An exposed β-sheet poses a mixed chemical problem, because a binder must cover its nonpolar side chains while accommodating backbone polar groups and nearby charges. The site considered here, on U6 snRNA-associated Sm-like protein LSm3, is such a surface, with methionine, isoleucine, leucine and phenylalanine lying among arginines and acidic residues. The binder is a nanobody. All structures and outcomes are computed rather than measured, each effect being inferred from a comparison of predicted interfaces.

The target sequence is: MADEVDQQQTTNTVEEPLDLIRLSLDERIYVKMRNDRELRGRLHAYDQHLNMILGDVEETVTTIEIDEETYEEIYKSTKRNIPMLFVRGDGVVLVAPPLRVG

The starting nanobody is: QVQLVESGGRLVQTGGSLRLSCAASGDTFSRRAMGWFRQAPGKEREFVAAILSSGGNTYYADSVAGRFTISRDNAKNTVALQMNSLKPEDTAIYYCAAFALDLSPDPENYWGQGTQVTVSS

In silico complex, binder last:
Amino acid sequence: MADEVDQQQTTNTVEEPLDLIRLSLDERIYVKMRNDRELRGRLHAYDQHLNMILGDVEETVTTIEIDEETYEEIYKSTKRNIPMLFVRGDGVVLVAPPLRVG
Amino acid sequence: QVQLVESGGRLVQTGGSLRLSCAASGDTFSRRAMGWFRQAPGKEREFVAAILSSGGNTYYADSVAGRFTISRDNAKNTVALQMNSLKPEDTAIYYCAAFALDLSPDPENYWGQGTQVTVSS
């Protein structure tokens, strides 16, 4: 009984990342970028190179500092809101589709 | 700094056409993606169209695809939106915008003041 479908994994990814992004059109989407930047925003448009137009974006940049006395890693995050952002596809590491309620 | 000024908005009838123009002052225009957004009374601002500087790639919201065409003229520092087959639901204030160019610590967006488009039935 169970398997009714569970959030439908896309790990069988025989499909291109573009299919996942298409499902997120007009929805919020998570995009991980190469420079320790994460974006959450509404996907307005995209193309075959993963270039994307995002709106109402929350950008999170995380940096790691080392305390010189304790040698502990200290994670610091800075968040910004960007009303309108063009995302270059060549910097995208990961996208996540919208969540489904099941 | 960049200033954007839209023009061309007016009252038109359903099925009509209208061309909006956006003039940019300064020369930072040539490297930026440019776009149009609109806001109807009582609704959130919505994306309409965008155009890259690097070869004319264009992007459209599904609600306007096939009816609207965005273009740019880098010699005149202008962006245009040709709107055909207009419908009452296209009624809105249309804003020209320059997208943030990179993910620097301080990306800049620039917006115009808007031009009103009203489509009557």
């Amino acid at each position: 009984m169970a398997d009714e479908v569970d959030q439908q994994q896309t790990t069988n990814t025989v499909e291109e990342p573009l299919d996942l992004i298409r499902l997120s059109l007009d929805e919020r989407i998570y995009v991980k970028m190469r420079n320790d930047r994460e974006l959450r925003g509404r996907l307005h448009a995209y193309d075959q190179h993963l270039n994307m137009i995002l709106g109402d974006v929350e950008e999170t940049v995380t940096t790691i500092e080392i305390d010189e006395e304790t040698y502990e890693e200290i994670y610091k995050s800075t968040k910004r809101n960007i009303p309108m952002l063009f995302v270059r596809g060549d910097g995208v590491v990961l996208v996540a589709p919208p969540l489904r309620v099941g | 700094q960049v200033q954007l000024v839209e023009s061309g908005g007016r009252l038109v009838q359903t099925g009509g056409s209208l061309r909006l123009s956006c003039a940019a002052s300064g020369d930072t225009f040539s490297r930026r993606a440019m776009g149009w957004f609109r806001q109807a009374p009582g609704k959130e601002r919505e994306f309409v169209a965008a155009i890259l500087s690097s070869g004319g790639n264009t992007y459209y919201a599904d609600s306007v695809a096939g009816r609207f065409t965005i273009s740019r003229d880098n010699a005149k520092n202008t962006v245009a939106l040709q709107m055909n087959s207009l419908k009452p639901e296209d009624t809105a204030i249309y804003y020209c915008a320059a997208f943030a160019l990179d993910l620097s610590p301080d990306p800049e967006n620039y917006w115009g003041q808007g031009t009103q488009v009203t489509v009557s039935s």

Residues are numbered sequentially along each chain, not by an antibody scheme. In the starting model, the nanobody's CDR3 lies along the target's Met84, Leu85 and Phe86, while CDR2 covers Ile53 and the stretch from Ala45 to Asp47. Framework residues Phe37 and Trp111 also meet the target's Met84. Each candidate is made from, and compared with, the best design so far, called the parent.

The first candidate combines A50L and Y59F in CDR2 and is predicted to bind far worse. In the parent, both positions touch the target's Ile53, and Tyr59 also hydrogen-bonds to Asp47. The candidate has no reliable pose. Leucine may crowd the interface, and phenylalanine lacks the tyrosine hydroxyl, but the two effects cannot be separated.

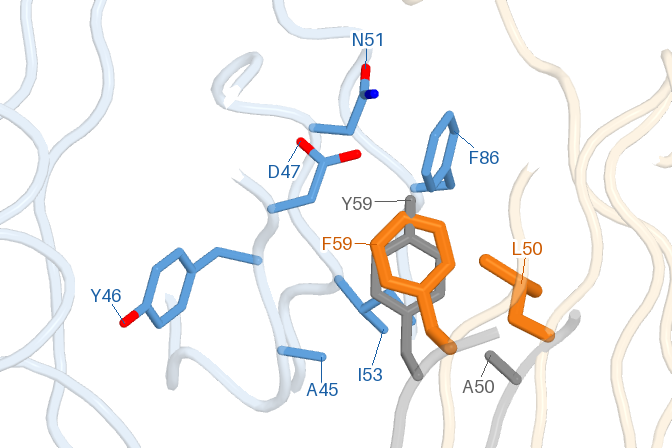
A50L and Y59F are shown near Tyr46, Asp47 and Ile53, with old side chains gray, new ones orange and target residues blue. Dashes in these pictures mark polar contacts in a single prediction; the description keeps to bonds found in a majority of the models.

Y59D alone gives a poorer predicted binder, which cannot be placed on the target with confidence. The change removes a ring that rests on the target's Ala45, Tyr46, Asp47 and Ile53. It would also put a carboxylate near Asp47, so lost packing and charge repulsion are both plausible causes.

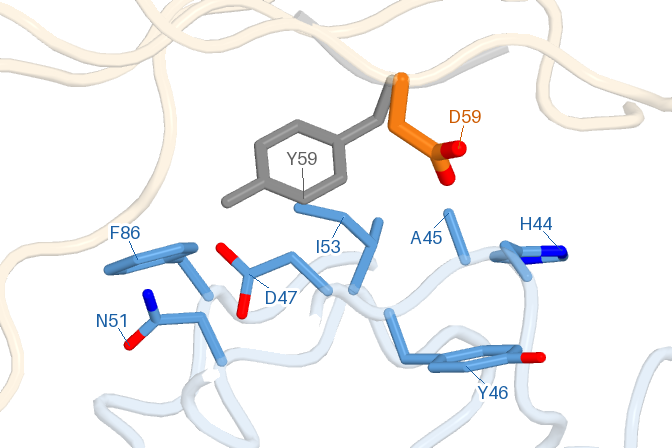
Y59D is laid onto the parent's pose beside the target's Tyr46, Asp47 and Ile53.

With A50R, the modelled interface deteriorates sharply. Alanine's methyl group sits against the target's Ile53, and no dependable pose emerges with arginine in its place. A long, charged side chain probably finds neither room nor adequate solvation there. The starting design remains the parent.

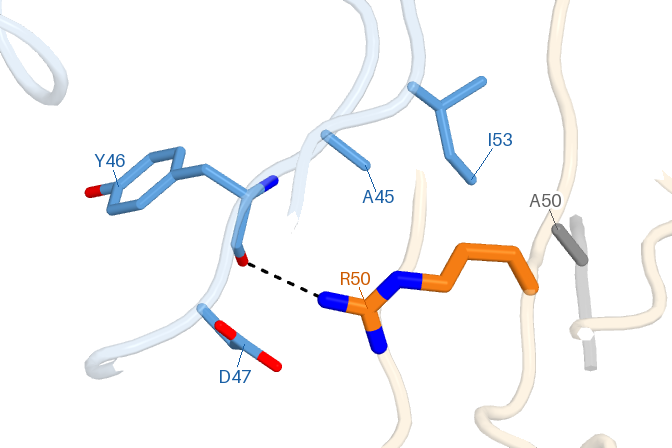
A50R appears with the target's Ala45, Tyr46, Asp47 and Ile53.

A candidate carrying F99I and L101Y in CDR3 is expected to be a stronger binder and becomes the parent. Ile99 gives up phenylalanine's contact with the target's Ile53 but keeps Met84, Leu85 and Phe86. Tyr101 lies against Phe86, whereas leucine has no consistent partner. The added aromatic contact may help, although neither change is tested alone.

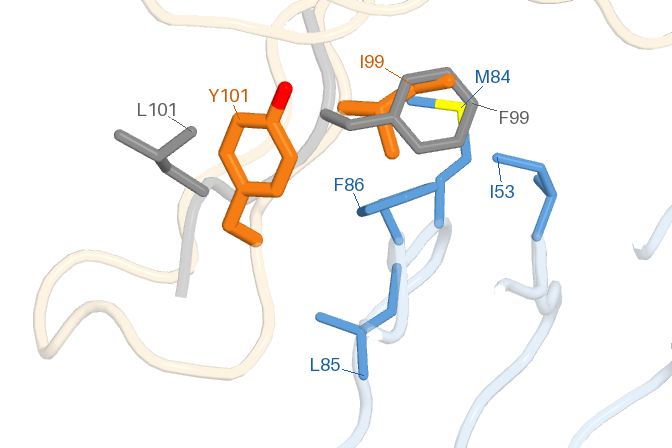
F99I and L101Y are drawn with the target's Ile53, Met84, Leu85 and Phe86.

Between those positions, A100P improves the modelled interface and is carried forward. Alanine and proline both form a main-chain hydrogen bond with the backbone of the target's Phe86, so the contacts do not explain the gain. Proline can still accept such a bond through its carbonyl, and its ring may hold CDR3 nearer the bound conformation.

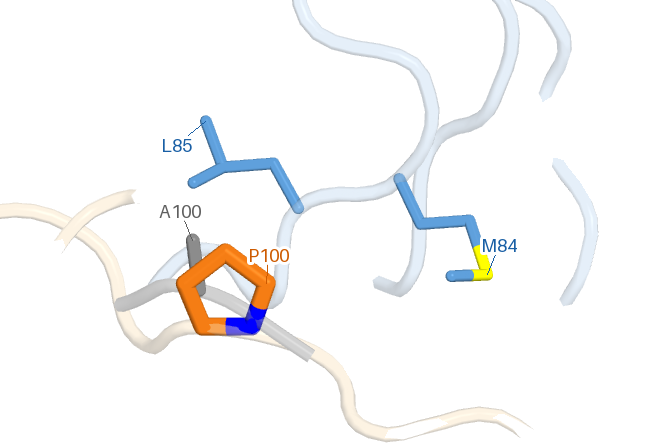
A100P is shown beside the target's Met84 and Leu85.

Pairing A50P with P100I produces a much poorer predicted binder. With no trustworthy pose, neither the Ala50 contact with the target's Ile53 nor the Pro100 bond to Phe86 can be followed into the candidate. Proline might distort the strand at position 50, and isoleucine might loosen CDR3.

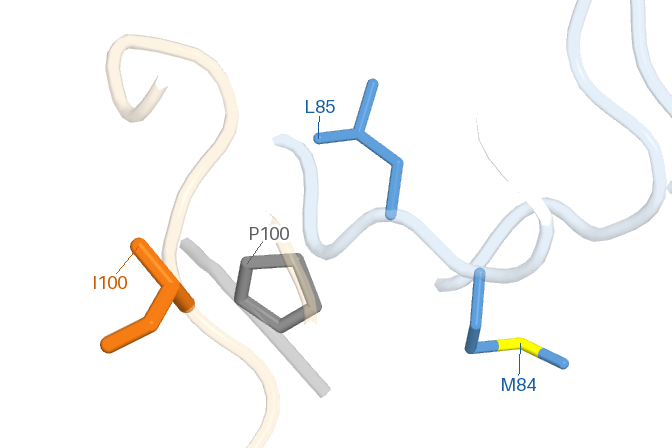
P100I is shown beside the target's Met84 and Leu85.

The CDR2 change L52P is predicted to bind better and is retained. Like leucine, proline rests on the target's Phe86. Around it, the nanobody's Ala33 now reaches Phe86, Ala50 firms up a contact with Ile53 that has become marginal, and Asn57 gains a hydrogen bond to Asp47. The compact ring seems to let its neighbours settle closer to the target.

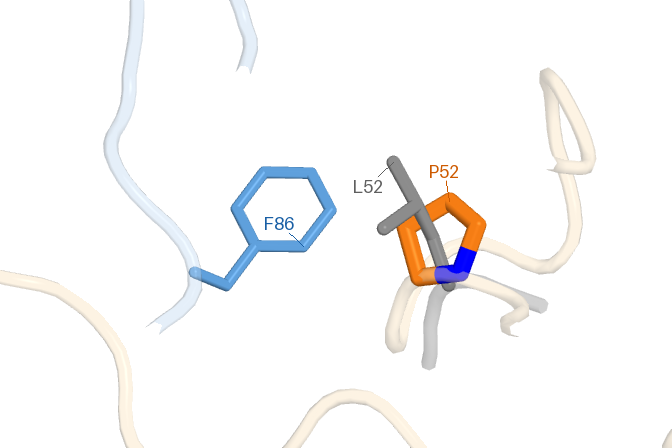
L52P is drawn next to the target's Phe86.

Introducing I99K makes the candidate a far weaker binder in the prediction, with no well-defined pose. Ile99 lies against the target's Met84, Leu85 and Phe86, where a lysine would presumably have to shed water without finding a partner for its charge.

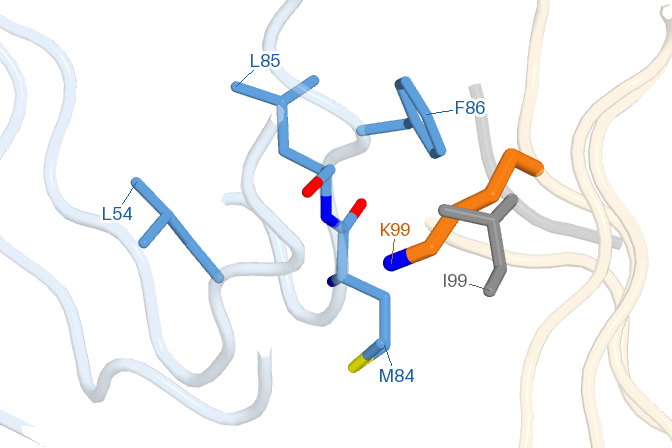
I99K is laid onto the parent's pose near the target's Met84, Leu85 and Phe86.

P107E, further along CDR3, leaves predicted binding about the same, and the parent is kept. Proline touches the target's Arg80, whereas glutamate makes no lasting contact. A nearby opposite charge thus does not guarantee a salt bridge, and the proline contact appears dispensable.

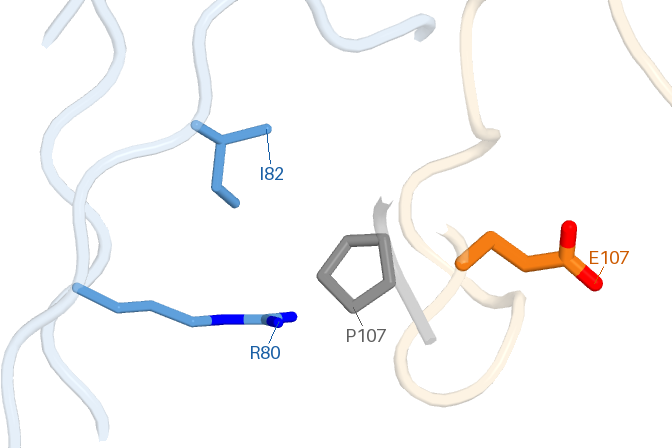
P107E appears with the target's Arg80 and Ile82.

When A33V in CDR1 accompanies A50E, the modelled interface deteriorates greatly and the pose becomes uncertain. In the parent, Ala33 meets the target's Phe86 and Ala50 meets Ile53. Either larger residue could prevent close approach, and glutamate would also bring charge to a nonpolar contact, as arginine does in A50R.

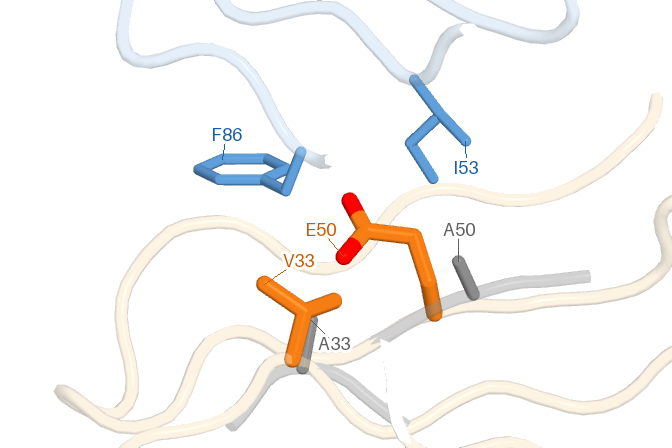
A33V and A50E are shown with the target's Ile53 and Phe86.

The CDR3 pair Y101K and N109K is predicted to bind much worse, without a credible pose. Tyr101 ordinarily lies on the target's Phe86 and Arg88, while Asn109 touches Pro83 and Met84 and hydrogen-bonds to the Met84 backbone. Lysine at 101 would trade aromatic packing for a like charge near Arg88, although either change could be responsible.

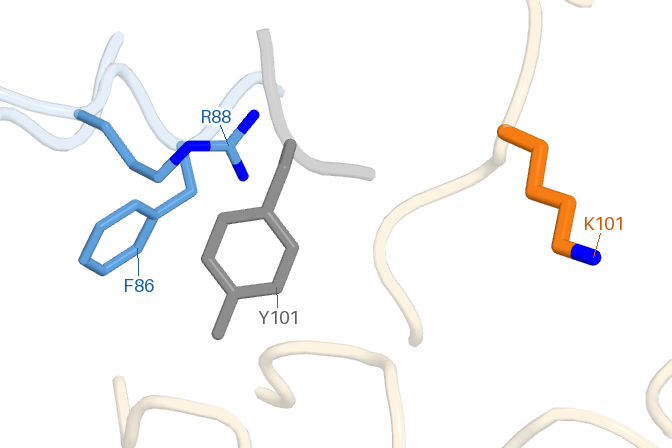
Y101K is laid onto the parent's pose beside the target's Phe86 and Arg88.

Y59L yields a comparable predicted binder and is not adopted. Leucine keeps contact with the target's Tyr46, Asp47, Ile53 and Phe86, and exchanges Ala45 for Asn51 and Met52. The hydrogen bonds from the nanobody's Tyr59 and Asn57 to Asp47 disappear, while Ala50 gains Phe86 and CDR3 contacts shift. Set beside Y59D, this suggests that nonpolar packing can make up for the missing hydroxyl.

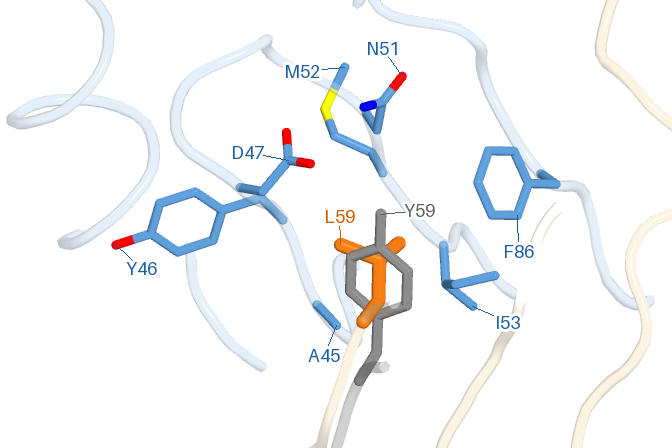
Y59L is drawn among the target's Tyr46, Asp47, Asn51, Met52, Ile53 and Phe86.

With D102A in CDR3, the nanobody is expected to be a stronger binder, and this candidate becomes the parent. Alanine retains the target's Leu85 and Val87 and the main-chain bond with Phe86, but loses Met33 and a hydrogen bond to the Arg88 backbone. The neighbouring Leu103 gains contact with the target's Met33 and Arg37. Removing a carboxylate from largely nonpolar surroundings probably outweighs the lost bond.

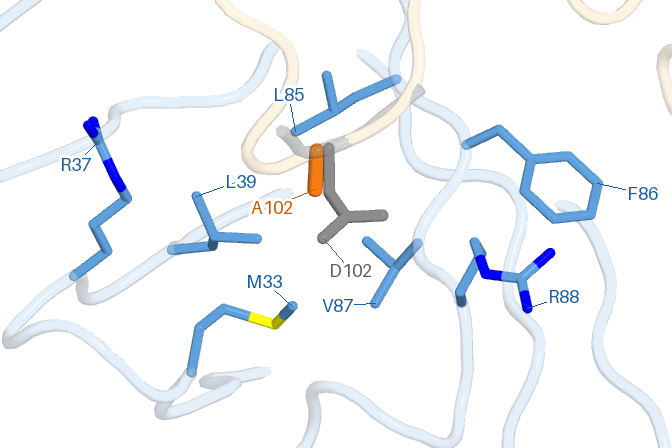
D102A is shown among the target's Met33, Leu85, Phe86, Val87 and Arg88.

I99D gives a far poorer predicted binder, whose placement is unresolved. Aspartate, like lysine, substitutes a charge for hydrocarbon against the target's Met84, Leu85 and Phe86. Since both signs fare badly, the likely cost is burial of charge itself.

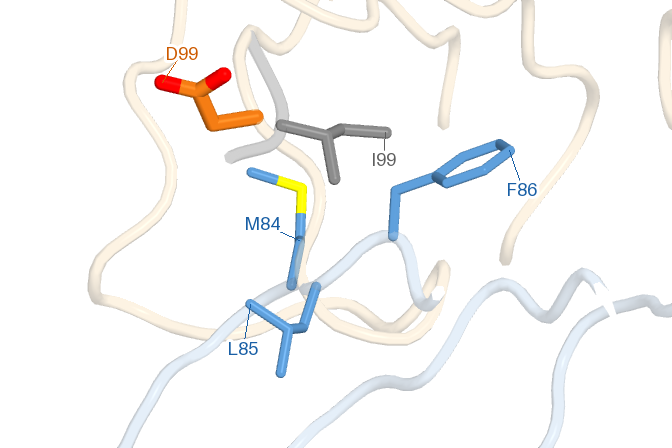
I99D is laid onto the parent's pose against the target's Met84, Leu85 and Phe86.

Combining I99M with N109D causes a large deterioration in the modelled interface, and no convincing pose remains. Both parent residues touch the target's Met84. Methionine is nonpolar but more flexible than isoleucine, while aspartate adds charge and lacks asparagine's side-chain donor. The loss cannot be assigned to either alone.

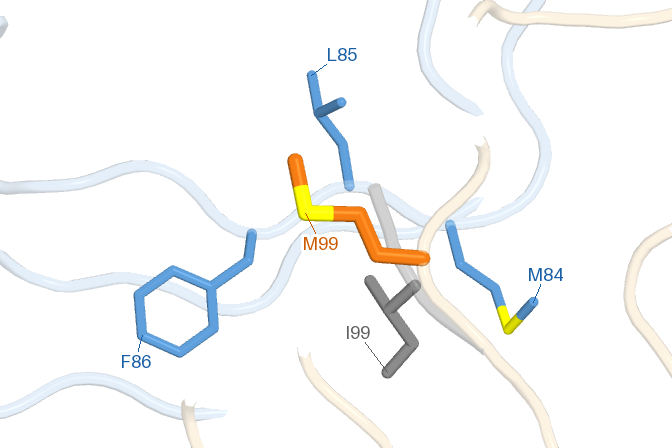
I99M is overlaid on the parent's pose with the target's Met84, Leu85 and Phe86.

After N109H, predicted binding is essentially unchanged, so asparagine stays. Histidine still touches the target's Pro83 and Met84 but loses the hydrogen bond to the Met84 backbone. Elsewhere, the nanobody's Pro100 gains contact with Leu85, and its Asp62 approaches the target's like-charged Asp26. The hydrogen bond seems expendable when packing is preserved.

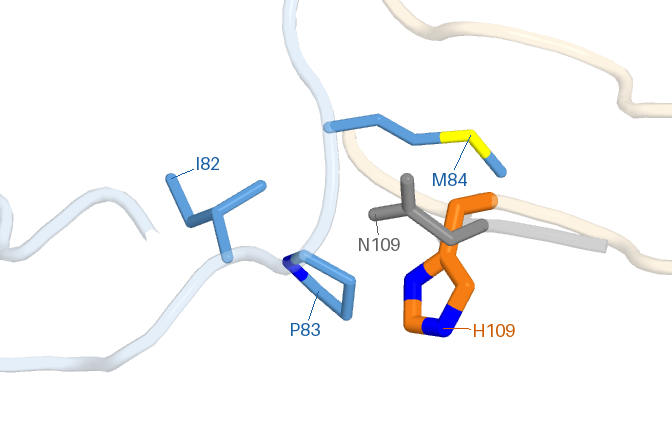
N109H appears beside the target's Ile82, Pro83 and Met84.

The candidate with R32Y in CDR1 and L103G in CDR3 is predicted to bind better and replaces the parent. Neither residue at position 32 engages the target consistently. Leu103 lies against the target's Met33, Arg34 and Arg37, whereas glycine only grazes Arg37 and Glu59. Meanwhile, the nanobody's Ala102 gains Met33 and Pro107 gains Ile82. Glycine may let the loop seat more closely, but its contribution is not isolated from that of R32Y.

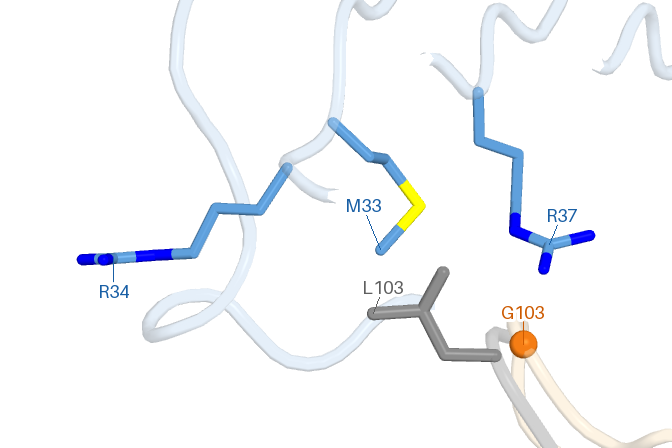
L103G is drawn with the target's Met33, Arg34 and Arg37.

With I99Y and P105V together in CDR3, the candidate is expected to be a much weaker binder. Tyrosine still meets the target's Met84, Leu85 and Phe86, and valine loses only proline's glancing contact with Arg80, so the contacts do not account for so large a decline. A buried hydroxyl or an altered loop shape is possible.

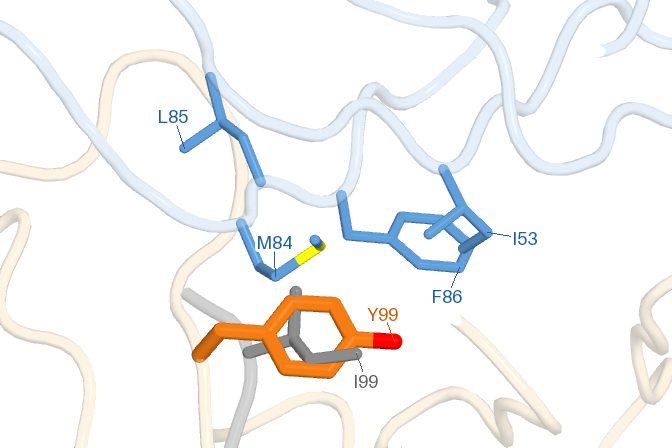
I99Y is shown with the target's Ile53, Met84, Leu85 and Phe86.

The best design overall carries R32Y, L52P, F99I, A100P, L101Y, D102A and L103G. Its interface is modelled with confidence, and it is predicted to bind far better than the starting nanobody.

Its sequence is: QVQLVESGGRLVQTGGSLRLSCAASGDTFSRYAMGWFRQAPGKEREFVAAIPSSGGNTYYADSVAGRFTISRDNAKNTVALQMNSLKPEDTAIYYCAAIPYAGSPDPENYWGQGTQVTVSS

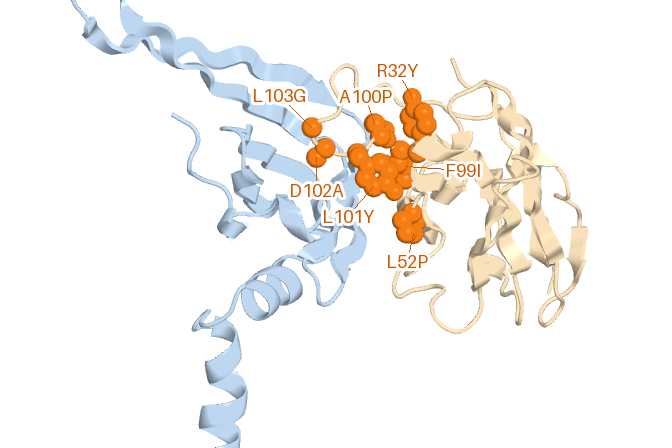
The final complex shows the target in pale blue and the nanobody in pale orange, with side chains that differ from the start as orange spheres.

The predictions favor a binder that pairs its backbone with the target's strand from Met84 to Val87 and covers that strand with uncharged side chains. The nanobody's Pro100 and Ala102 supply main-chain bonds to Phe86, whose other partners include Ala33, Pro52 and the aromatic Tyr101. The target's Met84 is surrounded by the nanobody's Phe37, Ala97, Ile99, Asn109 and Trp111. Proline is favored at positions 52 and 100, a nonpolar residue such as isoleucine at 99, and a small neutral one at 102. Glycine at 103 is supported only in combination with Tyr32.

Over the target's Ile53 and Asp47, the models favor keeping alanine at nanobody position 50 and a sizeable packing residue, tyrosine or leucine, at 59. Position 107 tolerates glutamate and position 109 histidine, without predicted benefit. The clearest things to avoid are charge at 99 and aspartate at 59 or 102. Enlarging position 50 also looks unfavorable, although only arginine is tested there alone. Across this site, close nonpolar fit and backbone pairing appear to count for more than individual side-chain hydrogen bonds.